Editing a Minibinder Against Flavodoxin

The target is a flavodoxin from Actinomycetes.

Target sequence: MNTAVVVYESMFGSTERVAQVVAAALARRYEVDLVDVTAAPDSLGETGLLVVGAPTHAFGLSRPSTRRSAAGQAPTRVSPQDRGVREWLDVLQIPVGTPGAAFDTRVRVHGMPGSAARRIDRRLRRLGVTRVCPPQTFWVPGSAEPIGDAELERARRWAEKLIAGQAKIGGPAPA

Starting binder: EEIDLPDISDDDDFTEDELEKAKKFMKLAKKFGMSPTELEKVIEDISKGKGSKFYKKFKKKYGKKGLKEFLKSIKKILSEP

Predicted complex (target, then binder):
């Protein structure tokens, strides 16, 4: 199984940029399907790796009220207009044992609680997804500020870890 | 007018410490008539030294004492484990 699916939610662009870097790195070993959560299917068939990413806003994954409050700052796609990763994970059907990983983007403020990546990770495990790596945060300088090159390089290296972790889970095929 | 706050107590992706902090921030937001998103933006701006416009607006509504209480509460909550 050589398909990877990268599903992302992004309000201001930084999470999309991370998802793009992750997808590009995974393409070395996978046929990669990079999908905005608003277009993600409710059922995924056999998938070699599922990666899910979202911004952390107001302590976690966005909610309808959070998305409405943020929409005045930047346009988002419409349809389903209020669906983010939280809602998608509520309906997702995926084969048990699918390898998966989660990431988020967060503003770095010491002591601020919450991680969308941890929520995604916990939800994926309840769906029977096998964790490839611990959930991963990538830091942004501010909600509407672009993610920096150093964090994008961390995202590239993280994707390499996903490839390496997948090799351990799947083991070498007989020659 | 009271701002309706989302109930995050049933969100099981929080650690116990994170849930407690998030609840304290939600109570603080409600006390001063902010949404959680507005409070998050304010904390971000303050942490970067960009709070002056907010301080002026806040003092006009809640007084110097109110601003002092608000900032003290933010610092206390952020410093908790």
């Amino acid at each position: 199984m050589n398909t990877a699916v990268v599903v992302y939610e992004s309000m201001f662009g930084s999470t999309e940029r991370v998802a793009q870097v992750v997808a590009a790195a995974l393409a070395r070993r996978y046929e990669v399907d990079l999908v905005d959560v608003t277009a993600a299917p409710d059922s995924l068939g056999e998938t070699g790796l599922l990666v899910v990413g979202a911004p952390t806003h107001a302590f976690g994954l966005s909610r309808p009220s959070t998305r409405r409050s943020a929409a005045g700052q930047a346009p988002t796609r419409v349809s389903p207009q209020d669906r983010g990763v939280r809602e998608w994970l509520d309906v997702l059907q995926i084969p048990v044992g699918t390898p998966g990983a989660a990431f988020d983007t967060r503003v770095r403020v010491h002591g601020m609680p919450g991680s969308a990546a941890r929520r995604i990770d916990r939800r994926l495990r309840r769906l029977g997804v096998t964790r490839v790596c611990p959930p991963q945060t990538f830091w942004v300088p501010g909600s509407a500020e672009p993610i920096g090159d150093a964090e994008l390089e961390r995202a590239r290296r993280w994707a390499e870890k996903l490839i390496a972790g997948q090799a351990k889970i799947g083991g070498p095929a007989p020659a | 007018e009271e701002i309706d706050l989302p109930d995050i107590s049933d969100d099981d992706d929080f650690t116990e410490d994170e849930l407690e902090k998030a609840k304290k921030f939600m109570k603080l937001a409600k006390k001063f008539g902010m949404s959680p998103t507005e409070l998050e933006k304010v904390i971000e701006d303050i942490s970067k030294g960009k709070g002056s416009k907010f301080y002026k607006k806040f003092k006009k509504k809640y007084g110097k004492k109110g601003l002092k209480e608000f900032l003290k509460s933010i610092k206390k909550i952020l410093s908790e484990p």

All structures and binding outcomes here are computed predictions, untested by experiment.

1. According to the structural model, P36M, I43F, K48L and L78I together greatly decrease binding. Binder L48 cannot keep the lysine's salt bridge to target E145 and loses the hydrogen bond to the target's P141 backbone. Binder I78 slips from target V109, G111 and M112 to H110. These losses may outweigh the added nonpolar contact at binder positions 36 and 43. The starting design remains the incumbent.

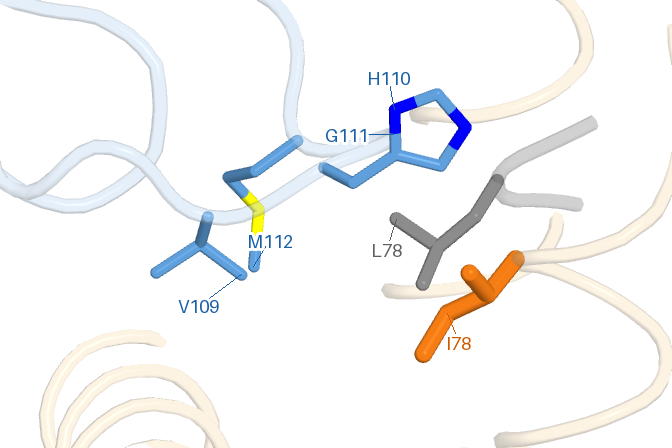
L78I near target V109, H110, G111 and M112, with the old side chain gray, the new one orange and target residues blue. Only one of the repeated predictions is pictured each time, with dashes for its possible hydrogen bonds; the description keeps to bonds found in a majority of the models.

2. The variant with T37V, K41Q, E44I and K48H is predicted to bind more tightly than the incumbent. In the binder's second helix, V37 extends the threonine's contact with target S69 to T66 and A70, suggesting that this helical surface suits a nonpolar group. Binder I44 keeps target V107 but gives up hydrogen bonds to S143, which binder Q41 only grazes. Binder H48 trades target P141 and E145 for a hydrogen bond to the R108 backbone. All four edits carry forward.

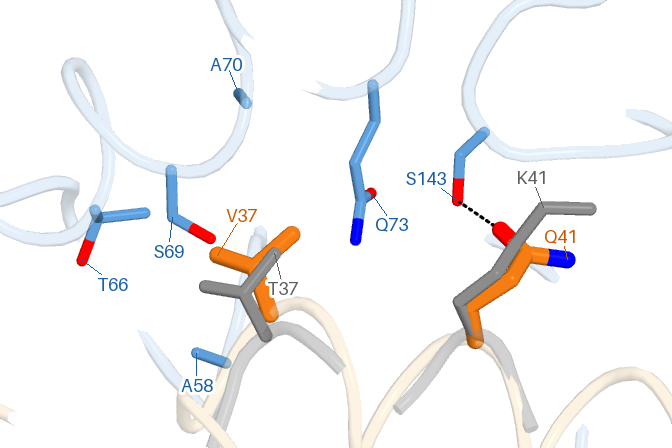
T37V and K41Q with target T66, S69, A70, Q73 and S143.

3. The interface after D4Y, D7T, E18S and I43T is predicted to be less stable. Short, neutral S18 in the binder's first helix loses the glutamate's salt bridge to target R118 and most contact with P113. Binder Y4 settles against target S65 and binder T7 hydrogen-bonds to target R63, apparently without compensating. The incumbent stays.

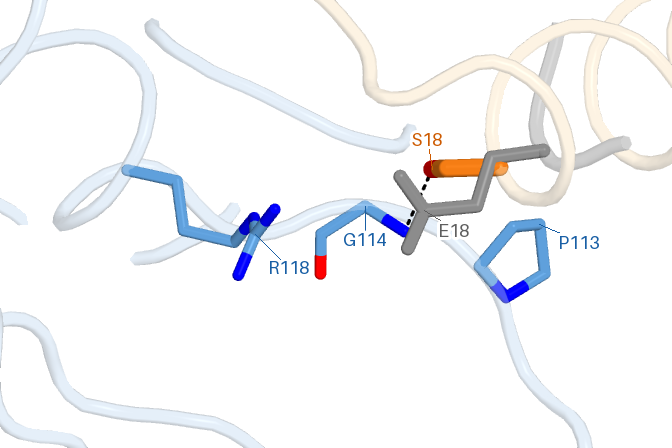
E18S beside target P113, G114 and R118.

4. Consider E18Q, V37I, E40Q and I43E. Relative to the incumbent, predicted affinity is sharply lowered. Binder Q18 still meets target P113 but lacks the charge to pair with R118. Binder I37 leaves the target helix for H57, binder Q40 loses the hydrogen bond to the target's A58 backbone, and binder E43 abandons the greasy target M112. Any of these could contribute, and none is kept.

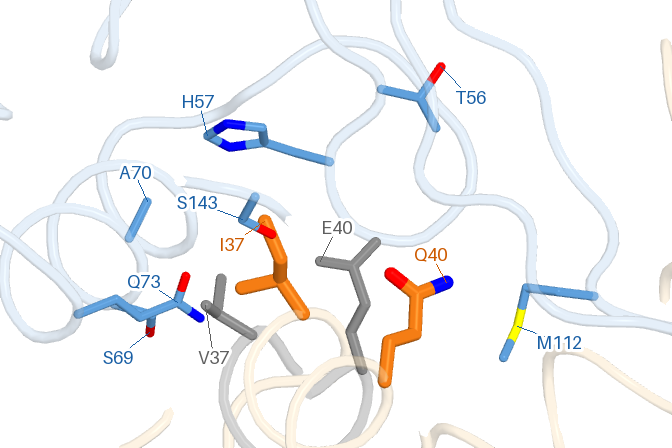
V37I and E40Q near target H57, S69, A70 and M112.

5. For this binder, P6D, F14L, K21Q and F25V are predicted to hinder binding severely. Binder D6 loses target R63 despite their opposite charges. Removing the binder's aromatic rings at 14 and 25 thins its contact with the target's F59 and P113 patch. Binder Q21 retains the hydrogen bond to target G111 but also releases P113. Lost packing is a plausible cause, and the variant is discarded.

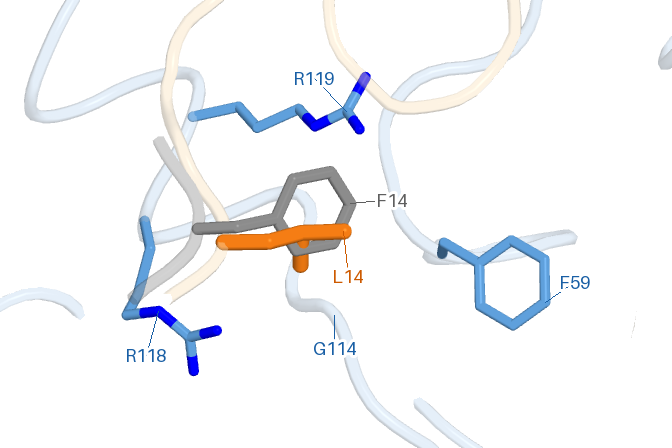
F14L among target F59, G114, R118 and R119.

6. The computed consequence of I8Y, P36D, E38I and L78K is greatly weakened binding. Binder Y8 gains contact with target F59 and a hydrogen bond to the A58 backbone. However, binder D36 sets a charge against nonpolar target A58, and K78, in the binder's fourth helix, only brushes target G111, where leucine rested. These new charges may be poorly accommodated. The incumbent stands.

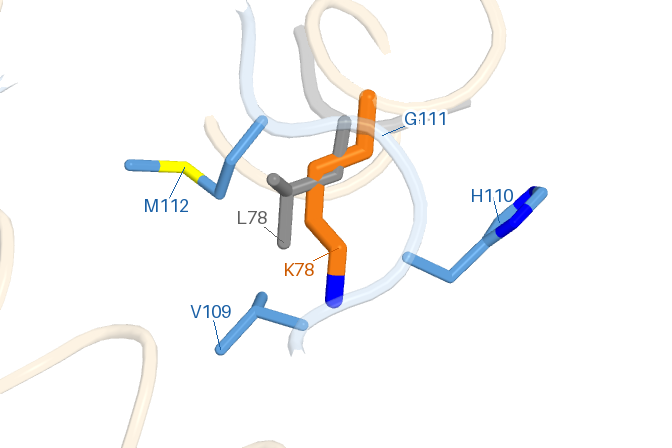
L78K beside target V109, H110, G111 and M112.

7. According to the model, P6V, I8Y, E38Q and F54T increase binding. Binder Y8 again lies against target F59 and hydrogen-bonds to the A58 backbone, pairing an aromatic surface with a polar tip. Binder V6 preserves contact with target R63, while binder Q38 and T54 contribute little or no direct contact. Tyrosine is the likeliest contributor, although variant 6 shows that it cannot guarantee a gain. This variant becomes the incumbent.

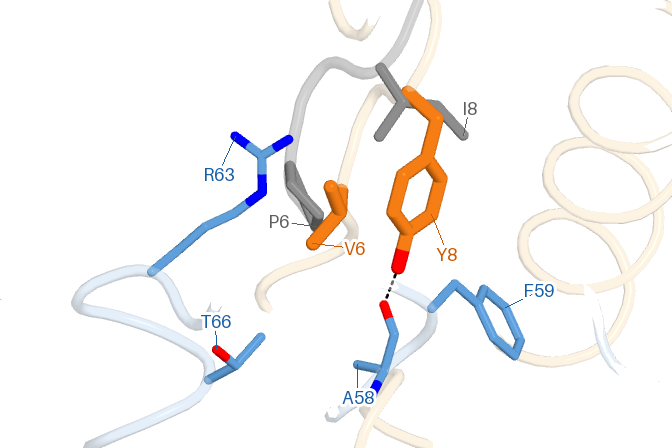
P6V and I8Y with target A58, F59, R63 and T66.

8. With D4E, V6P, E40N and I44E, the binder is expected to hold the target far more loosely than the incumbent does. Binder E4 gains a salt bridge to target R68, and binder E44 still touches target V107. Yet the shorter binder N40 loses hold of target H57 and A58, and binder Y8 also loses its A58 hydrogen bond. Disruption around this target loop may explain the decline. The edits are dropped.

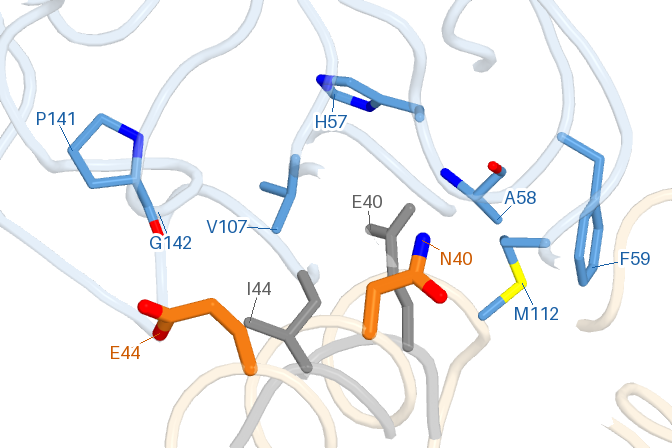
I44E and E40N near target H57, A58, V107 and M112.

9. The modelled interface after D4E, F14L, M34I and P36I is more stable. Binder I36 covers target A58 and F59, a nonpolar match where proline made only glancing contact. Binder E4 reaches target R68, and binder D12 gains a salt bridge to target R122. Binder L14 sits loosely and I34 makes no lasting target contact. D4E and F14L each appeared in a losing variant, so the credit belongs to the combination, which becomes the incumbent.

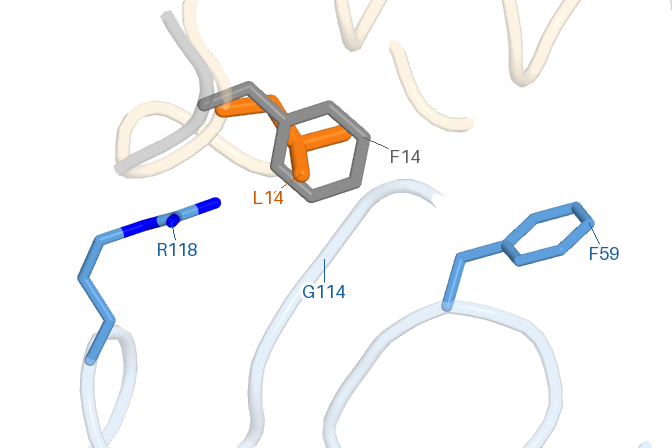
F14L beside target F59, G114 and R118.

10. Consider E4Q, D11W, L14A and K21I. The binder's expected affinity is greatly lowered. Neutralizing binder loop positions 4 and 11 removes salt bridges to target R68, R63 and R86. Binder W11 finds target F59 and R119, but binder Y8 loses F59, perhaps crowded out. Binder I21 has no polar side chain to offer the target's G111 backbone. The incumbent is retained.

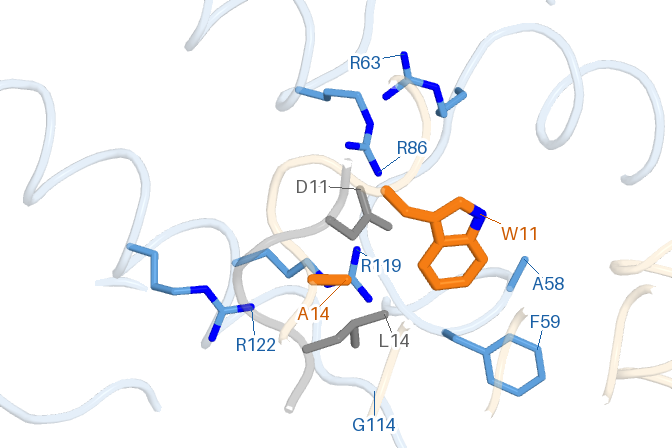
D11W and L14A near target F59, R63, R86 and R119.

11. For this binder, E4Q, V6D, K21V and V37Y are expected to hinder binding badly. Binder Q4 and D6 disengage from the target, and binder V21 touches target P113 without hydrogen-bonding to G111. The bulky binder Y37 reaches target Q73 but loses T66. Recurring losses at binder positions 4, 6 and 21 suggest that those contacts matter. Nothing carries forward.

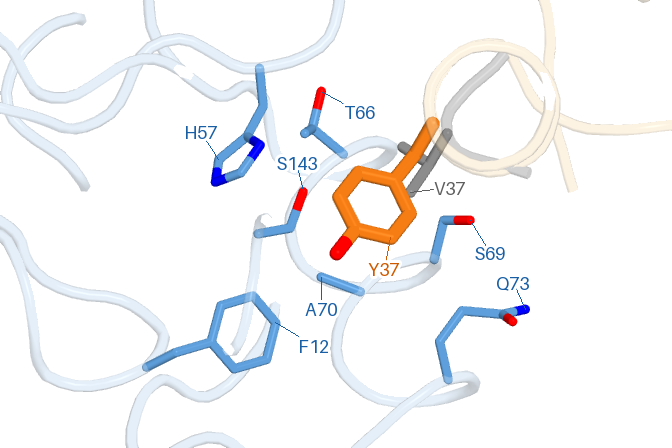
V37Y among target H57, T66, S69, A70 and Q73.

12. The predicted consequence of Y8W, E18P, Q38K and I44V is much weaker binding. Binder W8 keeps target F59 but loses the A58 hydrogen bond. Binder P18 forfeits the salt bridge to target R118 and the hydrogen bond to G114, and proline may also strain its helix. Binder K38 and V44 keep their partners, so suspicion falls on the other edits. The incumbent is unchanged.

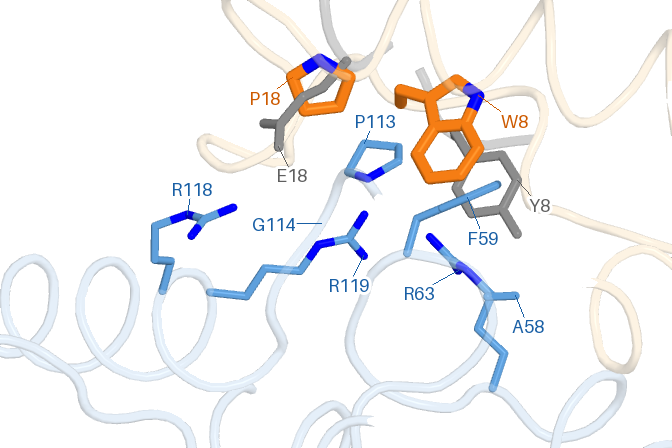
Y8W and E18P with target A58, F59, P113, G114 and R118.

13. According to the structural model, E4D, V37S, Q38E and I44E decrease binding. Binder D4 still pairs with target R68, so either acid can reach it. Binder S37 exchanges valine's broad packing for hydrogen bonds to target H57 and Q73, while binder E38 loosens from Q73 and binder E44 hydrogen-bonds to target S143. The new polar contacts apparently do not repay the lost packing, and the incumbent stays.

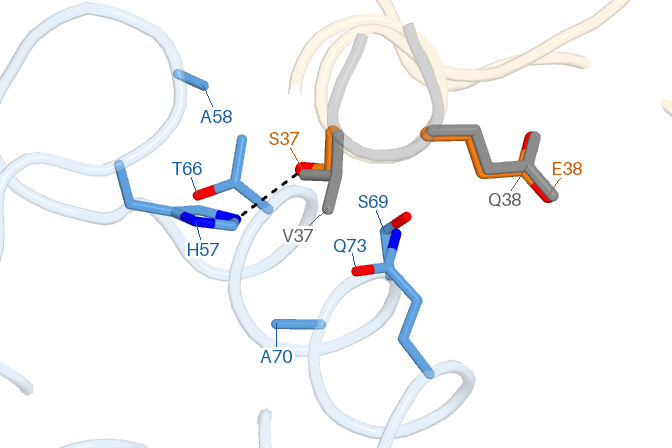
V37S and Q38E near target H57, T66, S69, A70 and Q73.

14. The variant carrying D11W, E18K, E40L and L78I is predicted to bind far more loosely. Its placement on the target is too uncertain for new contacts to explain the result. In the incumbent, binder D11 and E18 pair with target arginines and binder E40 hydrogen-bonds to target A58. Removing these acids, with a charge reversal at 18, could plausibly undo the fit. The variant is set aside.

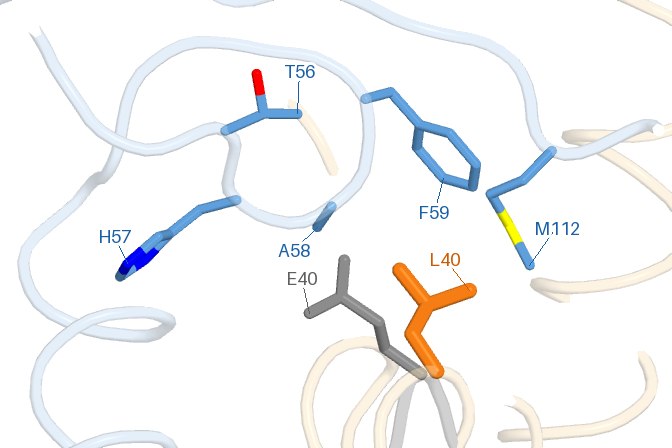
E40L with target T56, H57, A58, F59 and M112.

15. The interface after D7N, F25H, E40I and L78E is predicted to be far less stable. Binder I40 touches target A58 and M112 but loses the hydrogen bond. Binder H25 leaves target F59 and P113 for M112, and binder E78 shifts from target G111 to H110. Binder Y8 also loses its A58 bond, suggesting wider rearrangement. The incumbent stands.

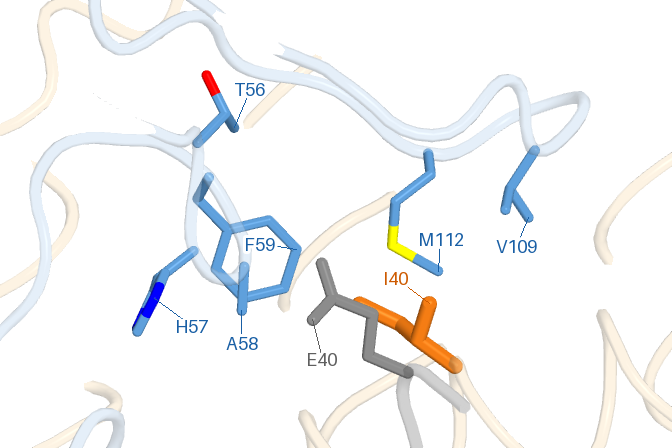
E40I near target H57, A58, F59 and M112.

Variant 9 is the best design overall, combining the edits of variants 2, 7 and 9. Its interface is modelled with confidence, and its predicted binding is far better than the starting design's.

Final binder: EEIELVDYSDDDDLTEDELEKAKKFMKLAKKFGISIVQLEQVIIDISHGKGSKTYKKFKKKYGKKGLKEFLKSIKKILSEP

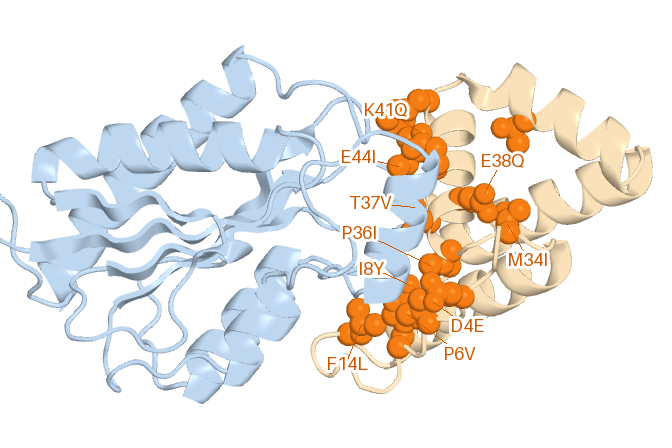
The final complex, with the target pale blue, the binder pale orange and side chains that differ from the start as orange spheres.

Because edits came in groups, preferences at single positions remain inferences. The predictions favor acids at binder positions 4, 11, 12, 13 and 18, facing the target's arginines R63, R68, R86, R118, R119, R122 and R126. They also favor nonpolar cover: binder Y8, F25 and I36 on target F59, binder V37 on the target helix at T66 to A70, and binder V6, I43, I44 and L78 on target R63, M112, V107 and G111, respectively. The target's exposed backbone appears to want hydrogen-bond partners, with binder Y8 and E40 at A58, binder H48 at R108, and binder K21 at G111, where the lysine also lies against target P113.

The predictions argue against removing the acid at binder position 4, 11, 18 or 40, placing a charge at 6, 36, 43 or 78, or replacing K21, F25 or V37 with the alternatives tried. They favor preserving this mix of charge pairing, close packing and backbone hydrogen bonds over gaining a new contact at its expense.